Designing a minibinder against a Kiritimatiellales core-binding domain protein

The target is a core-binding (CB) domain-containing protein from Kiritimatiellales.

Target sequence: MAKEHVKRKMSGKEQVFWGKYAEKLAKYGVSGRNAEWHVRRAQEFVYGLDGLKLNAVSSAYLDSYLDVLGRTPGFKVWQLRQVIYALRILFLEMTELDWPAAYDWKKGSGRLIRHFGIQLPWQAVF

Starting binder sequence: QMTAQEIMEFVVEKIEEAMERFSEAEEFEALRKRLKRIKRAALKRFSGSPAKRRRLRRFFKAVLEYVEEVKKEVEKYNKELDAN

Predicted structure:
């Protein structure tokens, strides 16, 4: 059963972790309401891991997560972009993993190109 | 001297960057105004066929309408968030 967002009291270790993530967001110019959004997106991901450690997450797991979101009715493209950006910062700044540096964080950006490109083919006319 | 495809890719990239970084309707309105300036400059300098020019105009029309809808969606989402 899916969780909407975290409302429970966090442990001291959890509080330190999310405080550090918020500091990293500020480093990227993400603050205020946008930081609240990004923390919420990252928490939904982390707490959905169901015991899988963040440092054990594969790029294939992340691919699947984003594919599910992208196919969810009512989930907007701008929301997906925010999830991707929030997770990029999470993986680059809060893990010891190597694959995030080489991951294609522009994955799914072709959704807008396809949206407009169906009416304006990229290759056939130019 | 950008091709029509390069112009469209540039515009889509700017919209995607905005979706990653913006959280306020006013920011998307500013983007919409910037895209209108880009549209005017691109069409003024465009030297391709009339058919390609018309396709570029249709592209910008669709893009401007899309950004307006995102602005409205963001405004609605923020109001819902504030109600909690």
């Amino acid at each position: 059963m899916a969780k909407e967002h975290v409302k429970r009291k966090m442990s001291g270790k959890e509080q330190v972790f999310w405080g550090k993530y918020a500091e990293k967001l500020a480093k990227y110019g993400v603050s205020g309401r946008n930081a609240e959004w990004h923390v919420r997106r990252a928490q939904e991901f982390v707490y959905g891991l169901d015991g899988l450690k963040l440092n054990a997450v594969s790029s294939a797991y992340l691919d699947s997560y984003l594919d599910v979101l992208g196919r969810t009715p009512g989930f907007k493209v701008w929301q997906l972009r925010q999830v991707i950006y929030a997770l990029r910062i999470l993986f680059l700044e809060m893990t010891e993993l190597d694959w995030p540096a080489a991951y294609d964080w522009k994955k799914g950006s072709g959704r807008l190109i396809r949206h407009f490109g169906i009416q304006l083919p990229w290759q056939a006319v130019f | 001297q950008m091709t029509a495809q390069e112009i469209m890719e540039f515009v889509v990239e700017k919209i995607e960057e905005a979706m990653e970084r913006f959280s306020e309707a006013e920011e998307f309105e500013a983007l919409r105004k910037r895209l209108k300036r880009i549209k005017r400059a691109a069409l003024k300098r465009f030297s391709g066929s009339p058919a390609k020019r018309r396709r570029l105009r249709r592209f910008f029309k669709a893009v401007l309408e899309y950004v307006e809808e995102v602005k409205k969606e963001v405004e609605k989402y923020n109001k819902e968030l504030d109600a909690n």

All structures and outcomes here are computed predictions rather than measurements.

1. Problem: What follows from changing V to P at position 74 of the binder? Solution: The modelled interface deteriorates. V74, in binder helix 3, rests against target W78, and the variant has no reliable pose. Proline lacks the backbone NH that a helix needs, so it probably distorts this segment.

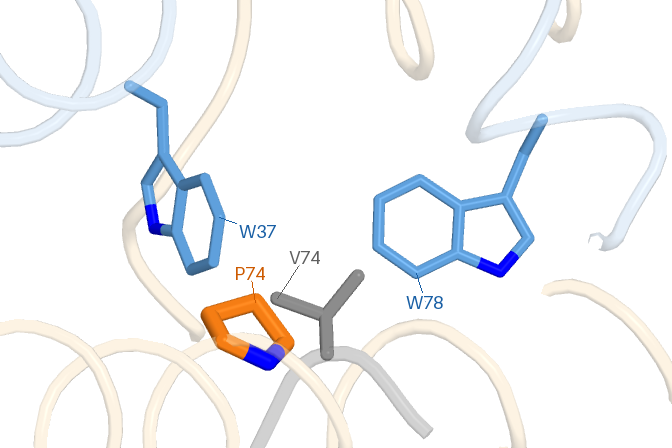
V to P at position 74 near target W37 and W78, with the old side chain gray, the new one orange and target residues blue. The close-ups each come from a single predicted structure, whose polar contacts are dashed; the text goes by what most predictions agree on, which may be fewer bonds.

2. Problem: One turn earlier, how does V to A at position 70 fare? Solution: The calculation disfavors it. Binder V70 also touches target W78, and with alanine no pose is convincing. A methyl group may be too small to cover the indole ring.

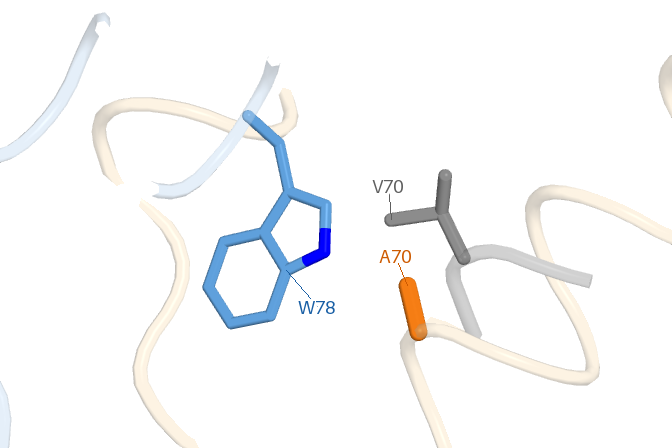
V to A at position 70, beside target W78.

3. Problem: What happens with E to D at position 16 plus R to I at position 21? Solution: The pair is predicted to be strongly deleterious. In the parent's helix 1, E16 lies against target S109 and L112, while R21 hydrogen-bonds to target Y85 and, through a backbone bond, N34. The variant cannot be placed reliably, and neither replacement can be blamed individually.

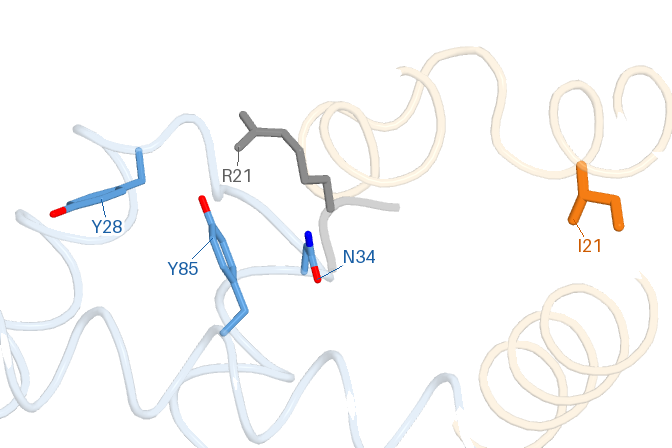
R to I at position 21, overlaid on the earlier pose, with target Y28, N34 and Y85.

4. Problem: What does reversing a charge, E to R at position 20, do? Solution: It is predicted to be neutral, and the parent stays. Arginine still touches target Y85 but gives up the glutamate's packing and salt bridge with target R81. Nearby contacts rearrange, with binder S23 gaining a hydrogen bond to target N34, which may offset the loss.

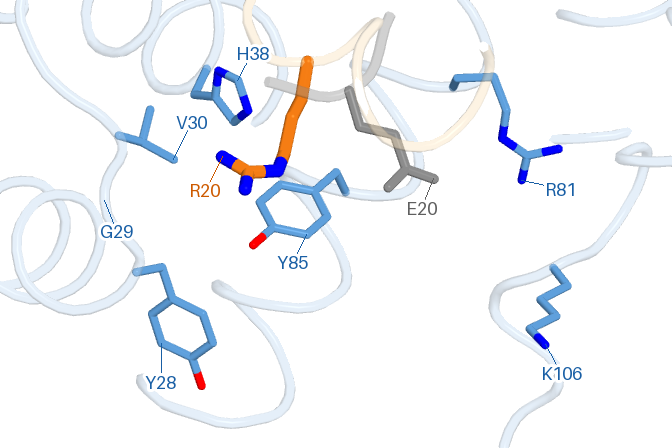
E to R at position 20, with target H38, R81, Y85 and K106.

5. Problem: How does R to I at position 21 fare alongside Y to Q at position 77? Solution: The modelled interface improves, making this the parent. Binder I21 trades the hydrogen bond to target Y85 for packing against it and target V30. In helix 3, Q77 keeps tyrosine's contacts with target W37 and W78 while its amide hydrogen-bonds to target R41 and Q79. Either replacement could contribute.

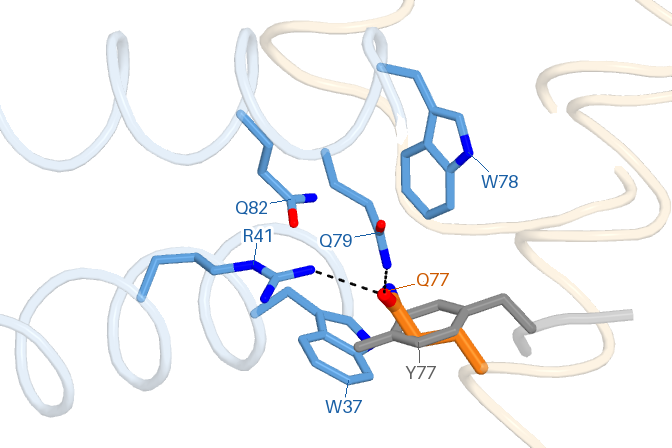
Y to Q at position 77, among target W37, R41, W78 and Q79.

6. Problem: What comes of Q to R at position 5 with E to P at position 27? Solution: The calculation strongly disfavors them. Binder R5 contacts target F126, whereas glutamine hydrogen-bonded to the backbone of target Q119. P27, in helix 2, loses glutamate's hydrogen bond to target N34. The pose also shifts, and either replacement might be responsible.

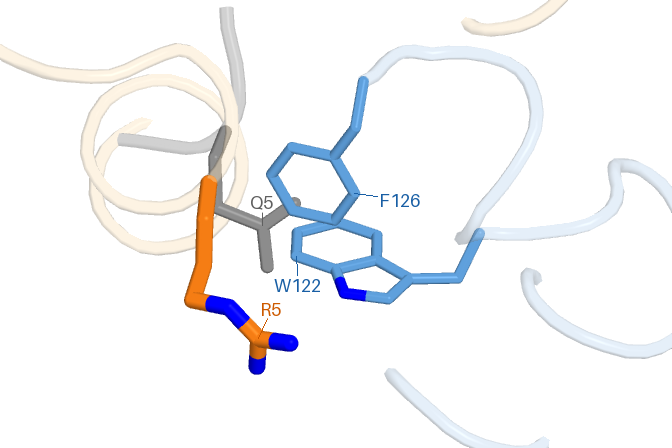
Q to R at position 5, with the old binder overlaid on the new pose, near target W122 and F126.

7. Problem: What is the effect of E to T at position 9 and E to S at position 20? Solution: The modelled interface deteriorates. Binder E9 lay against target L120, but threonine only grazes target I118. S20 keeps target Y85 but loses the R81 salt bridge, and binder M19 slips off target R81 and L112. Since round 4 tolerated losing that bridge, reduced packing seems the likelier cause.

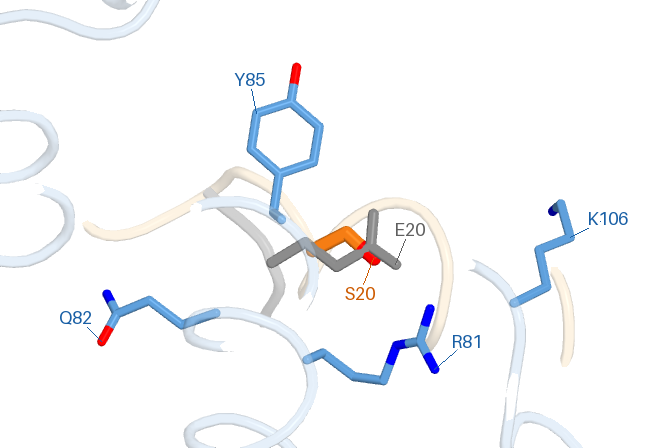
E to S at position 20, with target R81, Q82, Y85 and K106.

8. Problem: Near the binder's ends, how do Q to E at position 5 and N to E at position 84 fare? Solution: They are predicted to be beneficial and join the parent. E5 loses the hydrogen bond to target Q119 and only brushes that region. Terminal E84 forms a salt bridge with target R40, where asparagine had no stable partner. That bridge is a plausible, though unisolated, source of the gain.

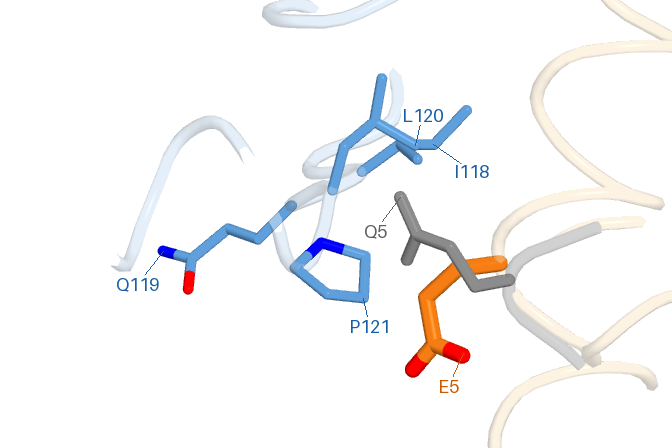
Q to E at position 5, near target I118, Q119, L120 and P121.

9. Problem: What if Q to Y at position 77 restores the starting residue? Solution: The modelled interface deteriorates sharply. Tyrosine lies against target W37, W78 and Q79, but glutamine's hydrogen bonds to target R41 and Q79 disappear. This lone replacement suggests that those bonds are worth more here than an aromatic ring.

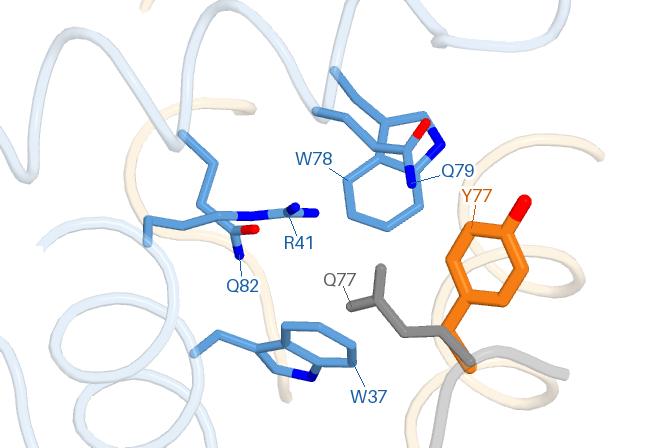
Q to Y at position 77, among target W37, R41, W78 and Q79.

10. Problem: How does V to I at position 70 compare with the parent? Solution: The calculation favors it, and it is carried forward. Both residues touch target W78, so no new partner explains the gain. Isoleucine's extra carbon probably covers the ring better, consistent with alanine's result in round 2.

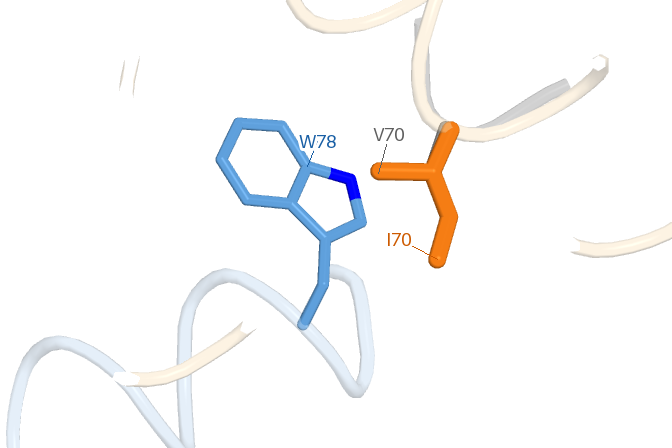
V to I at position 70, beside target W78.

11. Problem: What follows from M to E at position 19 with A to I at position 62? Solution: The pair is predicted to be deleterious. In helix 1, M19 sits against target W78, R81 and L112. Glutamate loses L112 and forms a salt bridge with R81, as does binder E16, but binder E20 loses its own. In helix 3, I62 touches target F116 just as alanine did. The new charge pairs apparently do not compensate for what is lost.

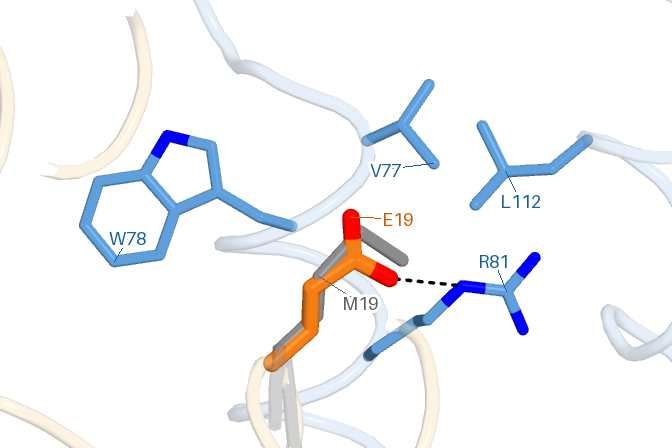
M to E at position 19, with target V77, W78, R81 and L112.

12. Problem: What about E to I at position 5 and A to L at position 62? Solution: The calculation disfavors them. Binder I5 reaches target W122 and F126, where glutamate had no lasting contact, and L62 remains on target F116. The added contacts do not explain the decline. Crowding at position 62 is possible, but neither larger residue is tested there alone.

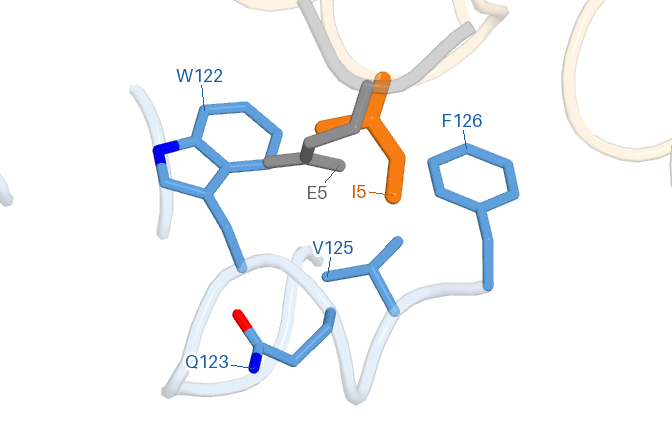
E to I at position 5, near target W122, Q123, V125 and F126.

13. Problem: How do E to L at position 73 and Q to W at position 77 fare? Solution: The modelled interface deteriorates greatly, leaving no trustworthy pose. Binder E73 formed a salt bridge with target K76 and a hydrogen bond to target W78, neither of which leucine's side chain can supply. Tryptophan also removes the amide that bonded to target R41 and Q79. Both losses may matter.

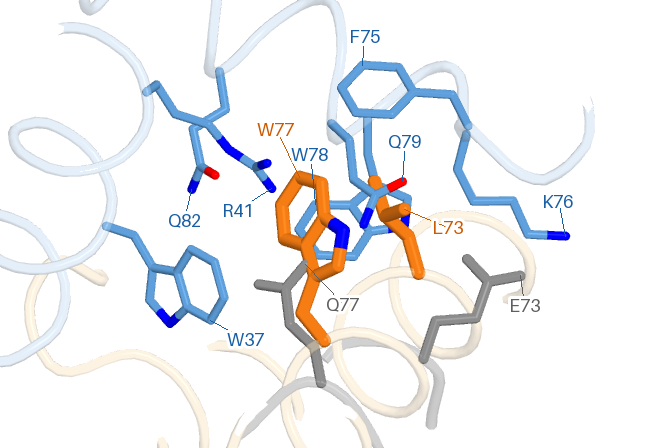
Q to W at position 77 and E to L at position 73, overlaid on the earlier pose, with target W37, R41, K76, W78 and Q79.

14. Problem: What results from E to D at position 27 and N to D at position 78? Solution: They are predicted to be highly deleterious, and no dependable pose emerges. Binder E27 hydrogen-bonded to target N34, and binder N78 to target R33 and W37. Aspartate shortens the first side chain and removes the second's hydrogen-bond donor. Either could upset this polar network.

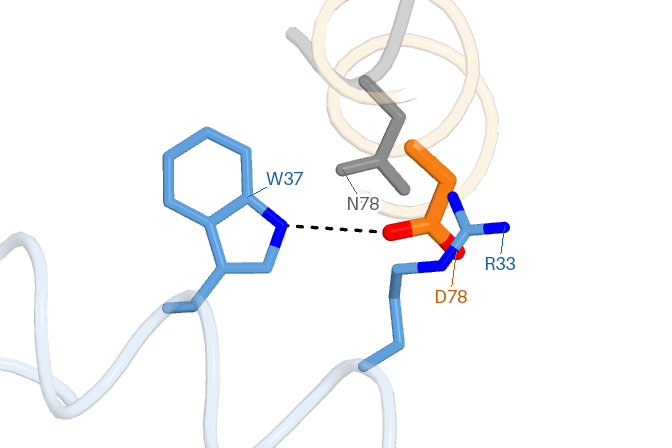
N to D at position 78, beside target R33 and W37.

15. Problem: Late in helix 3, what do L to D at position 81 and D to Y at position 82 do? Solution: The calculation disfavors the combination. Binder L81 rested on target R33 and W37. Aspartate keeps W37 and forms salt bridges with target R33 and R40, but binder Y82 loses the former bridge to R33, and binder E84 loses R40. The new acid seems merely to take over its neighbors' partners.

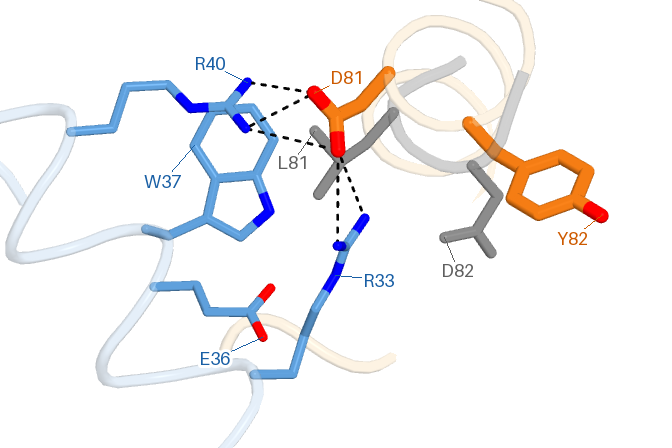
L to D at position 81 and D to Y at position 82, with target R33, E36, W37 and R40.

16. Problem: How does L to F at position 81 fare? Solution: It is predicted to be neutral, so the parent keeps leucine. Phenylalanine stays on target W37 and exchanges contact with target R33 for R40. The site appears to accept either hydrophobic shape.

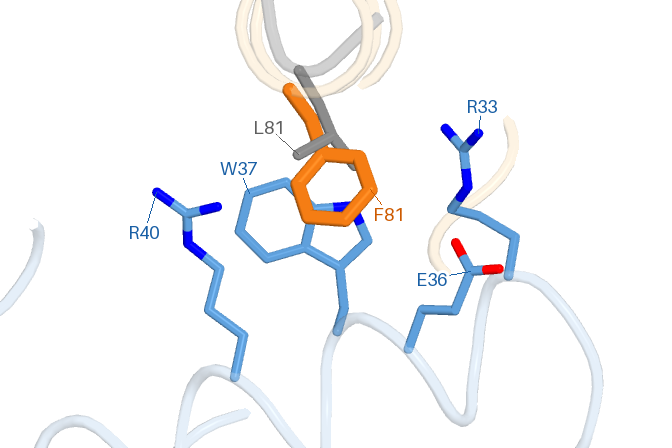
L to F at position 81, with target R33, E36, W37 and R40.

17. Problem: What does M to E at position 19 do alone? Solution: The modelled interface deteriorates. Glutamate touches target W78 and R81 but again loses L112, and binder E20 loses a salt bridge to target K106. This replacement could therefore account for round 11, probably because it puts a charge on a largely nonpolar patch.

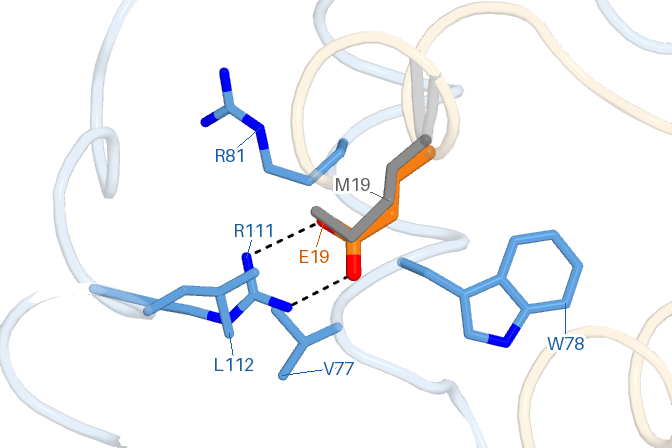
M to E at position 19, with target V77, W78, R81 and L112.

18. Problem: What is the effect of E to D at position 24, in a binder loop? Solution: The modelled interface is essentially unchanged, and the parent stays. Both acids touch target R33, suggesting that length matters little here. A new backbone hydrogen bond between binder F22 and target Q82 brings no evident gain.

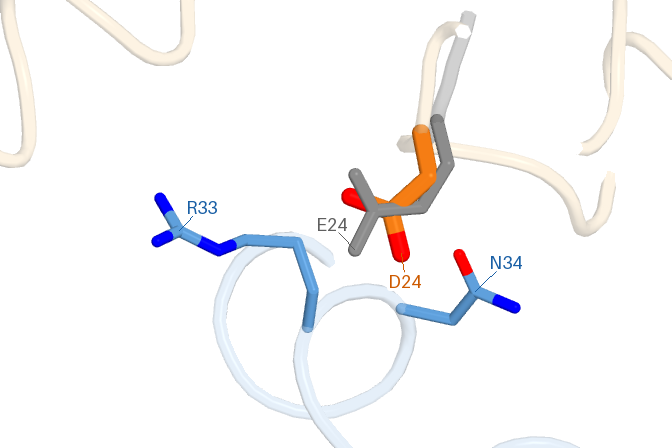
E to D at position 24, near target R33 and N34.

The best design comes from round 10 and carries E5, I21, I70, Q77 and E84. Its modelled interface is confident and far better than the starting one.

Final binder sequence: QMTAEEIMEFVVEKIEEAMEIFSEAEEFEALRKRLKRIKRAALKRFSGSPAKRRRLRRFFKAVLEYVEEIKKEVEKQNKELDAE

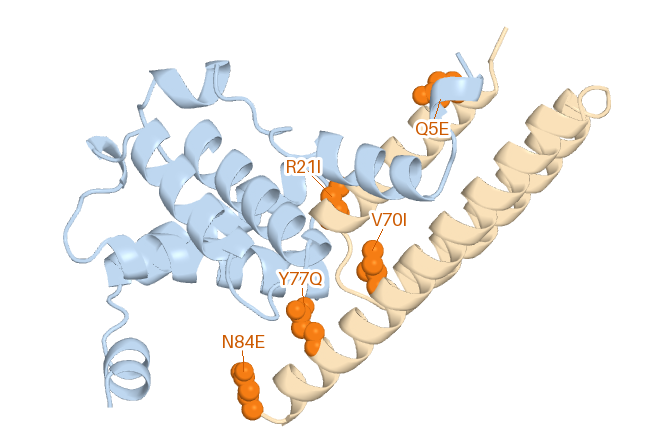
The final complex, with the target pale blue, the binder pale orange and side chains that differ from the start as orange spheres.

The predictions favor hydrophobic cover for target W78 and L112. Binder M19 touches both, while V74 and I70 lie on W78, with isoleucine preferred to valine at position 70. Binder V12, I15 and Y66 also meet target L112, and A62, V63 and Y66 meet target F116. At position 81, leucine and phenylalanine serve equally against target W37.

Around these patches, the calculation favors well-placed polar groups, most clearly binder Q77 bonding to target R41 and Q79. The best design also pairs binder E73 with target K76, E27 with target N34, N78 and D82 with target R33, and E84 with target R40, although these are only tested in combinations. Binder positions 20 and 24 tolerate arginine and aspartate, respectively.

The predictions argue against proline at binder position 74, alanine at 70, glutamate at 19 and aromatic residues at 77. Extra salt bridges appear to offer little when they cost packing or displace existing ones.